The starting design was an antibody Fv modelled against a bacterial HTH hxlR-type domain-containing protein, where it sat across a mostly helical surface. All poses, contacts and verdicts on binding described here came from structure prediction, and none was measured.

Target sequence: MLNANCPSREILKRITSRWGVLVLIALSNETLRFSALRRKIGGVSEKMLAQTLQNLEEDGFIERIAYPVVPPHVEYKLTPLGKEAQEQVEGLALWLEENLHRIMEKRQQRAAS

Starting design: VH: EVQLVQSGAEVKKPGASVKVSCKASGYTFTDYFMHWVRQAPGQGLEWIGGIFPRTGKPVYRRKFQGRVTMTADTSTSTVYMELSSLRSEDTAVYYCAREFYFTPPNVWGQGTLVTVSS VL: DVQVTQSPSSLSASVGDRVTITCRSSQSVTFGDWMNGLSWYLHKPGKAPQLLIYEASDRASGVPDRFSGSGSGTDFTLTISSLQPEDFATYYCMQYLYGPFTFGQGTKVEIK

Predicted starting complex, target first:
């Protein structure tokens, strides 16, 4: 029943990667085209963003929406499952932003001992 | 267009409080952290703290802990900073600035001059 | 708190000059490949600060390519390759890896 070793670790790695985290958060309340997503996140290469989107789409966390217009127009949004994952990932990211000083103080104390 | 529009200049006596507002437009207000930074005359920039509007949870620089309160009103897309027990050294221009996760503040308000004089 | 020290505190230069400003933090503000937590701002009197560089070397949207940044760990540099009349301002570095965020003292650039 529970096969915790293979697919869950790969999925965990993808959604907790730097760009996986930021893509999920950036799409939390918006449907965005590639360029707008890249601009919102900042600091991500086109290649890395494309790879991240492909991985998240394959895992079922985002969907790619092609609009029937000329020229073709593509956007990305969270799936319902993606929204669930995003809430967990953003909760952790926000907690880290609020508490990093506490963690780093402990690390400095240990290193100085 | 992304904009942060702050409330107007204030003149206060020592010991009073001031509340500065920062109204956001042109983006999803609850997706971004909002920071407050000040510059006293002849001095550099100093971070005061910030707030995440979705949760309403602030983080304050220790120097200001106990004197500053930050709140967010998601219905008006407005962040407030209230500074109490004002002293002359609190005379400064106060800026709001927004941040996406793990990035530096990238959009700034126009600034609000707060003058504290007896 | 992480102290951030800029040098020089001021400089005068002519249009077309190459300008270099340095920033040193009291501890590393680089965290692996996740974050190189040093940014540069331009600030003119009466105006809001403007983000120039983040992640030590990435230009913010709309920033001319004459502005470049470099560095990691504790040592960082902002370079203006050919100074323009609109570039006179005070420049600040800011570290954003640790809370609280801390700014350098500023470098005032005056154009003759």
């Amino acid at each position: 029943m529970l096969n915790a070793n293979c697919p869950s670790r790969e999925i965990l790695k993808r959604i907790t990667s730097r760009w996986g985290v930021l893509v999920l958060i950036a799409l939390s309340n918006e449907t965005l085209r590639f360029s707008a997503l890249r601009r919102k996140i900042g600091g991500v290469s086109e290649k890395m963003l494309a790879q991240t989107l492909q991985n998240l789409e394959e895992d079922g966390f985002i969907e790619r929406i092609a609009y029937p217009v000329v020229p073709p127009h593509v956007e990305y949004k969270l799936t319902p499952l993606g929204k669930e994952a995003q809430e967990q990932v953003e909760g952790l990211a926000l907690w880290l932003e609020e508490n990093l000083h506490r963690i780093m103080e402990k690390r400095q104390q240990r290193a100085a001992s | 267009e992304v904009q942060l529009v702050q409330s107007g200049a204030e003149v206060k006596k020592p010991g009073a409080s001031v509340k500065v507002s920062c109204k956001a437009s042109g983006y999803t207000f609850t997706d971004y952290f909002m920071h407050w930074v000040r510059q006293a005359p002849g001095q550099g920039l100093e971070w005061i703290g910030g707030i995440f509007p979705r949760t309403g949870k602030p983080v304050y620089r220790r120097k200001f802990q106990g004197r500053v309160t930050m709140t967010a009103d998601t219905s008006t897309s407005t962040v407030y900073m209230e500074l109490s027990s004002l002293r002359s050294e609190d005379t400064a221009v106060y800026y709001c600035a927004r941040e996406f996760y793990f990035t530096p503040p990238n959009v700034w308000g126009q600034g609000t001059l707060v003058t504290v004089s007896s | 708190d992480v102290q951030v020290t800029q040098s020089p505190s001021s400089l005068s230069a002519s249009v077309g000059d190459r300008v270099t400003i340095t920033c040193r933090s009291s501890q590393s503000v680089t965290f692996g490949d996740w974050m190189n937590g040093l940014s540069w701002y331009l600030h003119k009197p009466g105006k809001a600060p403007q983000l120039l560089i983040y992640e030590a070397s990435d230009r913010a949207s709309g920033v001319p390519d004459r502005f470049s940044g470099s560095g990691s760990g504790t040592d960082f540099t902002l370079t203006i390759s050919s100074l323009q009349p609109e570039d006179f301002a005070t420049y600040y570095c800011m570290q954003y890896l640790y809370g609280p965020f801390t700014f350098g003292q500023g470098t005032k650039v005056e154009i003759k």

Antibody residues carry the prefix H: (heavy) or L: (light) and are numbered sequentially along each chain. Residues without a prefix belong to the target.

CDR-H3 lay at the centre. H:F100 rested against I25, A26, K40 and I41, while H:Y101 lay across I25, E90, A93, L94 and E97 and hydrogen-bonded to E90. H:F102 touched L22, A93 and E97, its backbone bonding to E97. Around this aromatic core, salt bridges joined H:D31 to K40, H:R54 to E90 and L:E55 to R18. This design served as the current lead until another outranked it.

Design 1, H:Y32F/H:F100I, was predicted to destabilize the complex severely. In the lead, H:Y32 of CDR-H1 and H:F100 both leaned on K40. Both replacements were hydrophobic, but one lacked a hydroxyl and the other a ring. No reliable pose emerged, and neither edit could be blamed alone.

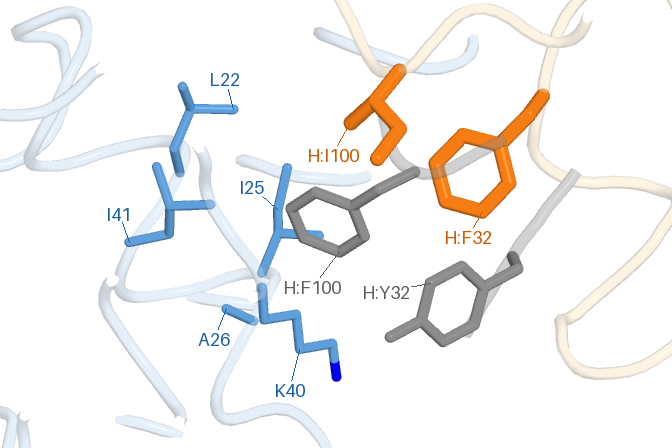
H:F100I and H:Y32F near target I25, A26, K40 and I41, with old side chains gray, new ones orange and target residues blue. Here and below, any dashes link polar atoms that lie close in one sampled model; a bond that most other predictions lack is treated as absent in the text.

Design 2, H:T55D/H:K57S, was far inferior by the score. In CDR-H2, H:T55 had only grazed L94, while H:K57 lay against E98. The variant could not be placed with confidence. Adding an acid and removing a base probably suited this glutamate-rich helix poorly.

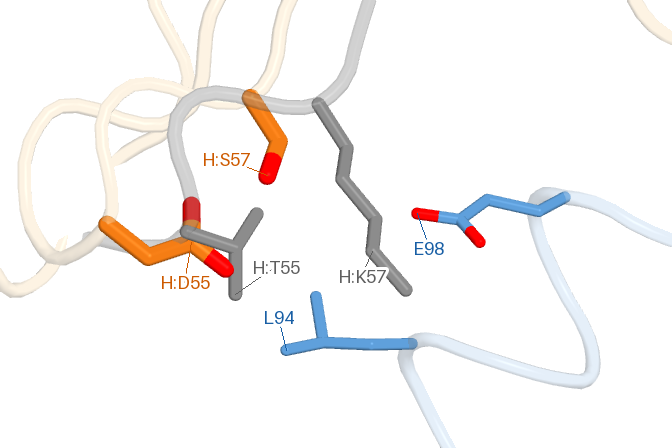
H:K57S and H:T55D beside target L94 and E98.

For design 3, H:F100L/H:Y101S, the predicted effect was strongly negative. The original rings had covered the hydrophobic surface around I25, and without them the pose became uncertain. Leucine offers less surface than phenylalanine, and serine was presumably too short to reproduce the tyrosine's packing or its bond to E90.

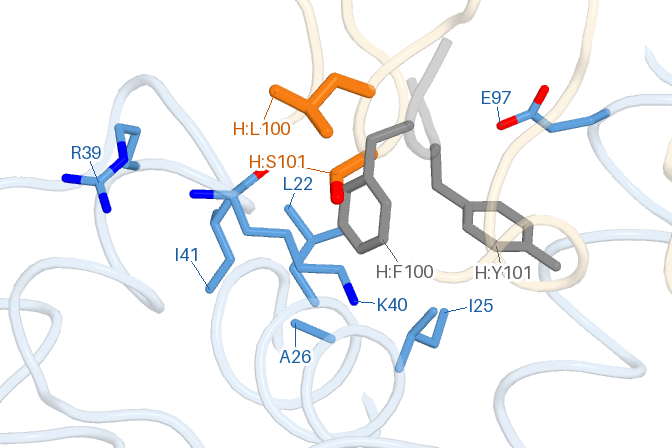
H:Y101S and H:F100L, overlaid on the earlier design's pose, with target I25, A26, K40, I41 and E97.

Design 4, H:F52H/H:Y101F, was about level with the current lead and was not kept. Histidine in CDR-H2 maintained the contact with L94. H:F101 lost E90 but still covered I25, A93, L94 and E97, and light-chain contacts appeared with M104 and R107. The ring therefore seemed more important than its hydroxyl, although those gains may have masked a cost.

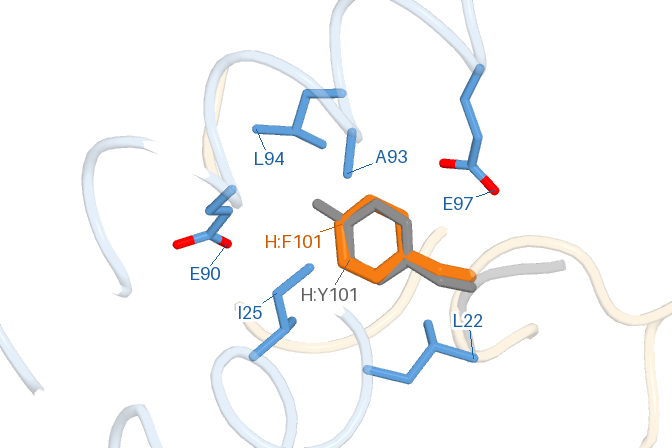
H:Y101F among target I25, E90, A93, L94 and E97.

Design 5, H:F52V/L:L97T, had an essentially neutral predicted effect, leaving the lead unchanged. H:V52 still reached L94 and also met E98, to which H:T55 gained a hydrogen bond. In CDR-L3, threonine brushed L100 as lightly as leucine had. Position H:52 apparently did not require a ring.

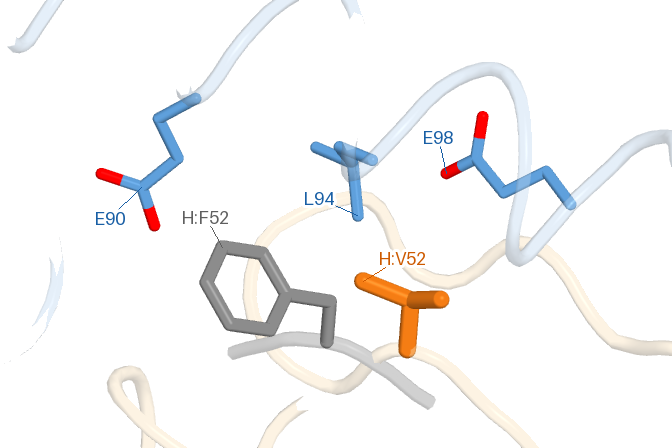
H:F52V with target E90, L94 and E98.

Design 6, H:V59Y/H:E99D, was predicted to stabilize the complex and became the current lead. Valine in CDR-H2 had merely rested against E98, whereas tyrosine added a hydrogen bond. In CDR-H3, H:E99 had held its negative charge near E97, and the shorter aspartate made no lasting target contact. The new bond, reduced repulsion or both could explain the gain.

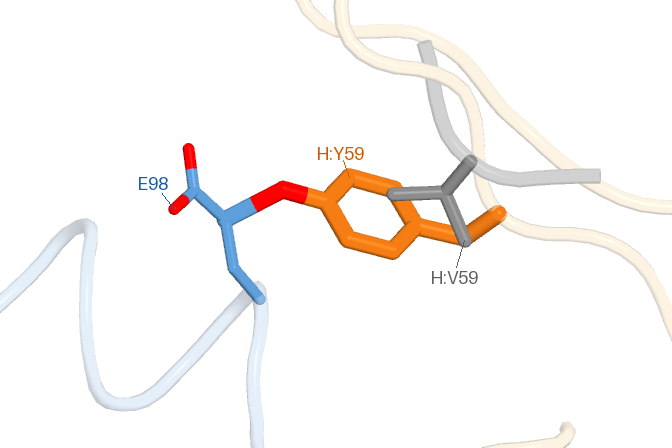
H:V59Y next to target E98.

Design 7, H:T55S/L:M35G, was inferior to the new lead by the score. Serine gave up a faint contact with L94, while glycine in CDR-L1 skimmed R18 as methionine had. The neighbouring L:W34, however, lost its contact with S17, suggesting that the flexible glycine had loosened the loop.

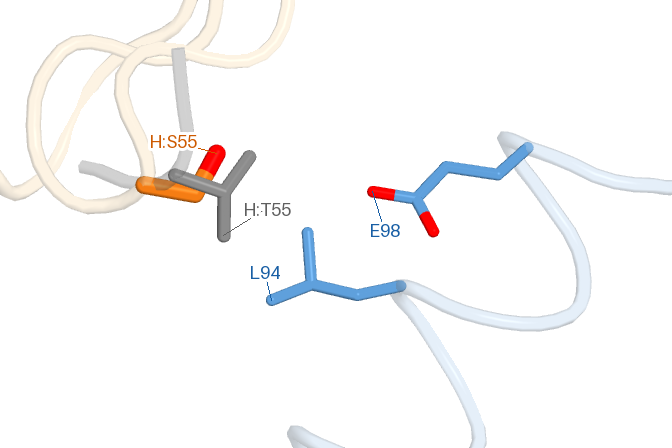
H:T55S near target L94 and E98.

In design 8, H:Y59V/L:Y96N had a large negative predicted effect. The restored valine no longer engaged E98, and the antibody shifted on the target. Position L:96 in CDR-L3 had no persistent target contact before or after. Since the starting design had accommodated H:V59, the loss of L:Y96 may have added to the damage by removing internal support for the loops.

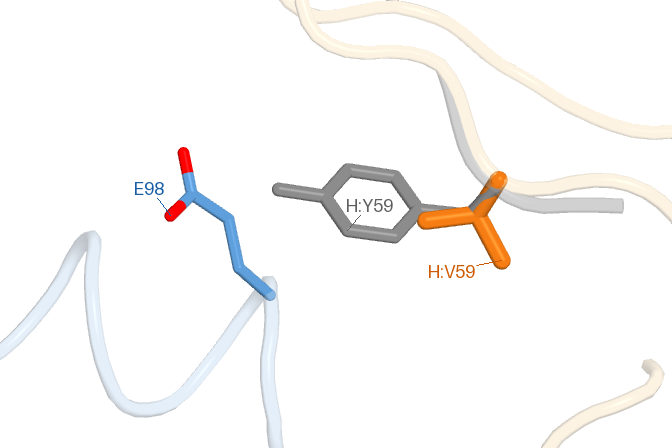
H:Y59V beside target E98.

Design 9, H:D31T/H:Y32D, was predicted to destabilize the complex greatly. In the lead, H:D31 hydrogen-bonded to N29 and paired with K40, which H:Y32 also flanked. The variant yielded no dependable pose. Moving the acid one position along, at the expense of the ring, apparently could not replace that arrangement.

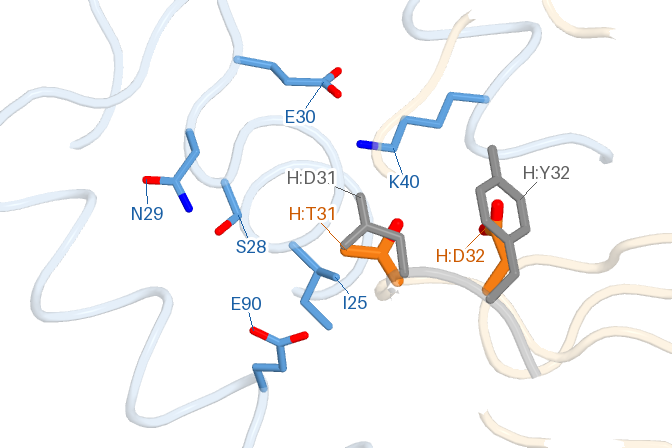
H:D31T and H:Y32D with target S28, N29, E30 and K40.

Design 10, H:D31N/H:Y32F, fell far below the current lead by the score. These edits nearly preserved the shapes facing K40 but removed the charge and the hydroxyl, and again no trustworthy pose resulted. Loss of the salt bridge was a plausible cause. Yet H:Y32F had also featured in design 1, so the hydroxyl may have mattered too.

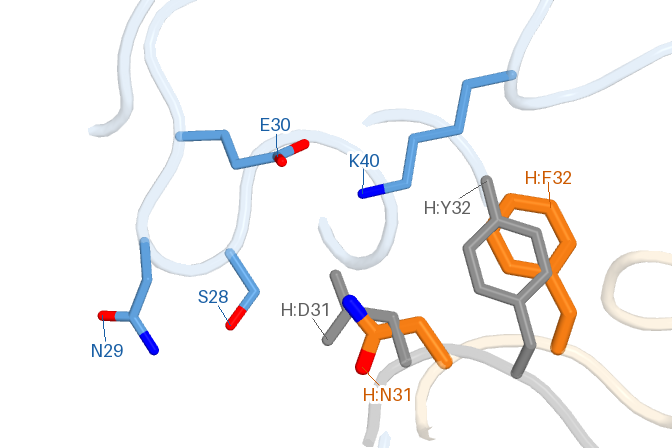
H:D31N and H:Y32F near target S28, N29, E30 and K40.

Design 11, H:F52H/L:Y98F, left predicted stability about the same and was not carried forward. Histidine again held the L94 contact. In CDR-L3, phenylalanine gave up the tyrosine's hydrogen bond to R107 but stayed against M104 and reached target H101. New contacts elsewhere, including a bond from L:Q27 to Q108, may have compensated.

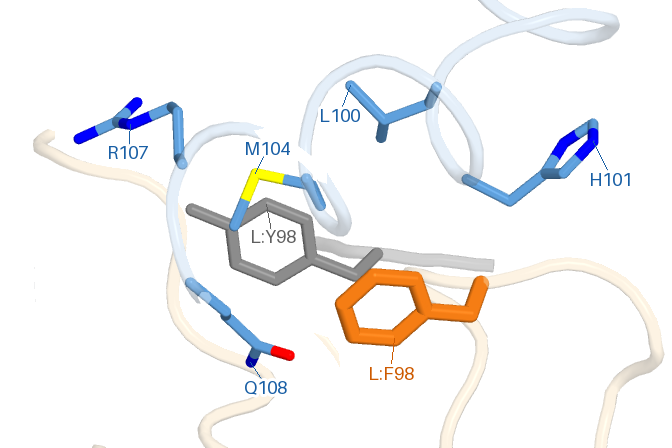
L:Y98F among target H101, M104, R107 and Q108.

The predicted effect of design 12, H:R54K/H:D99Q, was positive, making it the current lead. Lysine in CDR-H2 preserved the salt bridge to E90 and also settled against that residue. Glutamine just reached E97, which aspartate had not, and lacked the charge of the original glutamate. A neutral amide probably suited this acidic neighbourhood, though the edits were not tested separately. In CDR-L1, L:Q27 also engaged Q108 and L:F31 met M104.

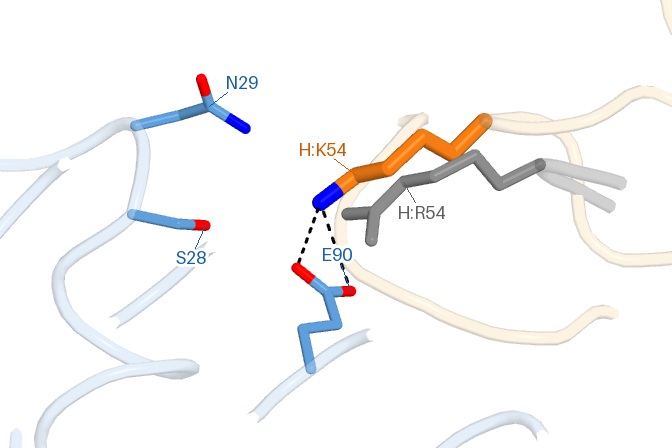
H:R54K with target S28, N29 and E90.

Design 13, H:T55S/L:L97G, was predicted to destabilize the complex. L:L97 had by now settled against L100, which glycine scarcely reached, and serine again lost the light touch on L94. CDR-L1 also lost packing against M104, R107 and Q108. Because threonine had been tolerated at L:97 in an earlier background, having some side chain there may have mattered more than having leucine.

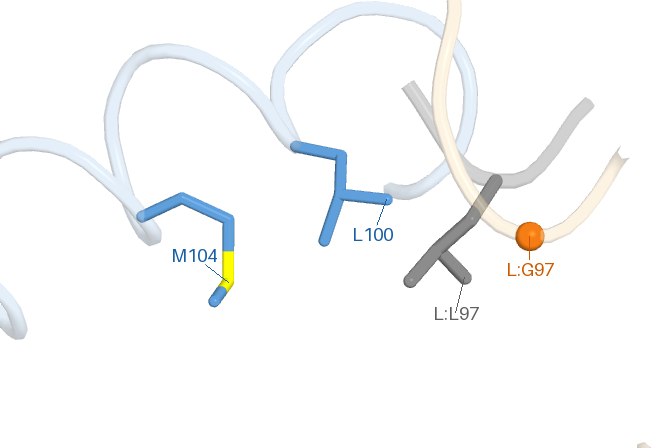
L:L97G beside target L100 and M104.

For design 14, L:M35G/L:G99A, the predicted effect was negative. The edited positions changed little: L:35 still grazed R18, and L:99 in CDR-L3 remained without a stable contact. Packing on R107 and Q108 was lost, however, and L:W34 again parted from S17. That echo of design 7 suggested an indirect role for methionine in positioning the tryptophan.

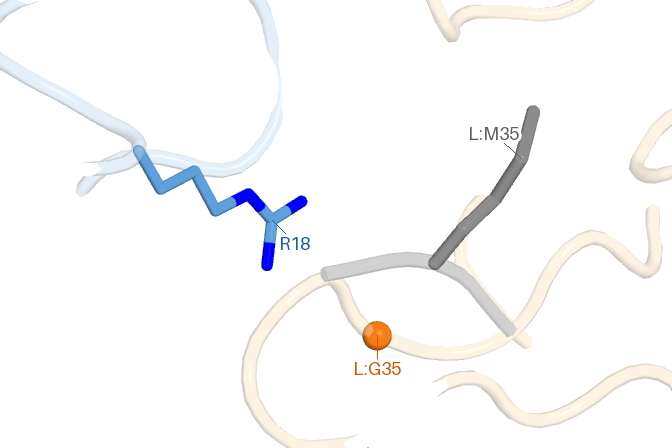
L:M35G near target R18.

Design 15, H:Y101L/L:Q27S, proved greatly inferior by the score. Leucine retained only E97 from the tyrosine's broad footprint, and the adjacent H:F102 lost both its packing and its backbone bond with E97. Serine kept the hydrogen bond to Q108 but not the packing. Set beside design 4, this pointed to a need for an aromatic ring at H:101.

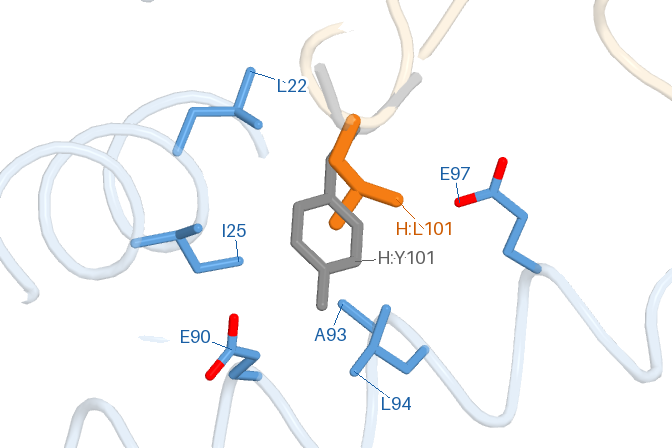
H:Y101L among target I25, E90, A93, L94 and E97.

Design 16, H:M34I/L:Y98G, was superior by the score and replaced the current lead. Neither residue at H:34 in CDR-H1 made steady contact with the target. L:Y98 had lain against target H101 and M104, whereas glycine only brushed H101. Elsewhere, H:Q99 gained a hydrogen bond to E97, and H:K57 ceased packing against E98, although a salt bridge linked them. Contacts at the edited sites did not explain the gain, which may have come from a small adjustment of the loops.

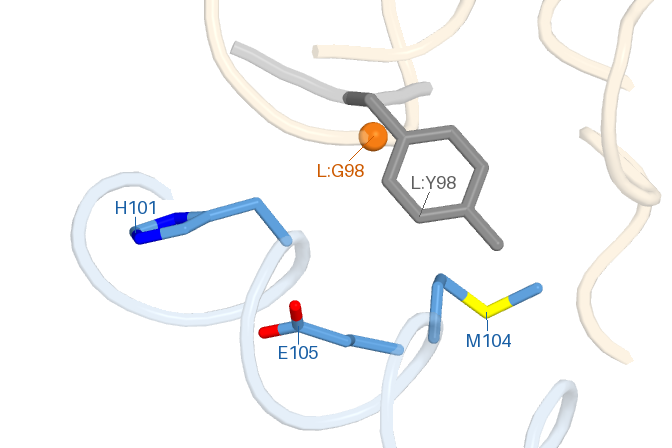
L:Y98G with target H101, M104 and E105.

Design 16 was the best overall. Carrying H:M34I/H:R54K/H:V59Y/H:E99Q/L:Y98G relative to the start, it was far superior to that design by the score and had a confidently predicted interface.

Final design: VH: EVQLVQSGAEVKKPGASVKVSCKASGYTFTDYFIHWVRQAPGQGLEWIGGIFPKTGKPYYRRKFQGRVTMTADTSTSTVYMELSSLRSEDTAVYYCARQFYFTPPNVWGQGTLVTVSS VL: DVQVTQSPSSLSASVGDRVTITCRSSQSVTFGDWMNGLSWYLHKPGKAPQLLIYEASDRASGVPDRFSGSGSGTDFTLTISSLQPEDFATYYCMQYLGGPFTFGQGTKVEIK

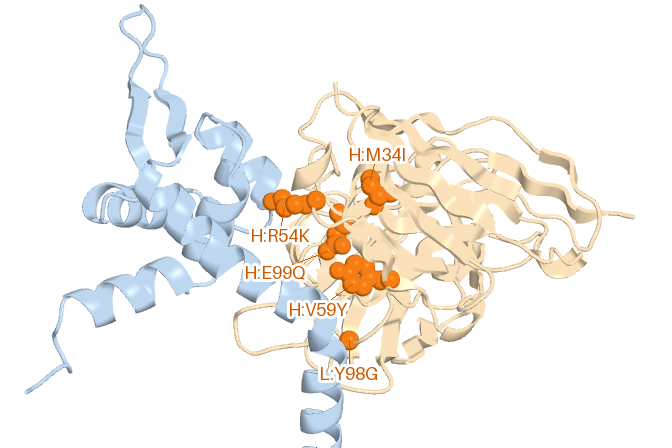
The whole final complex, with the target pale blue, the binder pale orange and side chains that differ from the start shown as orange spheres.

Against this target, the predictions favored an aromatic core at H:100 to H:102, covering L22, I25, A93 and L94, with tyrosine or phenylalanine at H:101. They favored keeping H:D31 and H:Y32 beside K40. Along the acidic helix, they leaned toward positive or neutral hydrogen-bonding partners: H:K54 for E90, H:Q99 for E97, and H:K57 and H:Y59 for E98. The light chain completed the interface, with L:W34 and L:E55 at R18, L:Y54 at G42 and G43, and hydrophobic L:F31 and L:L97 at L100 and M104. Positions H:52 and L:98 accepted quite different residues.

Because edits came in pairs, these preferences remained inferences. The changes the predictions argued against were removing the CDR-H3 rings, disturbing the partners of K40, adding negative charge opposite the glutamates, and trimming residues such as L:M35, L:Y96, L:L97 and possibly H:T55, which seemed to support the contacting loops.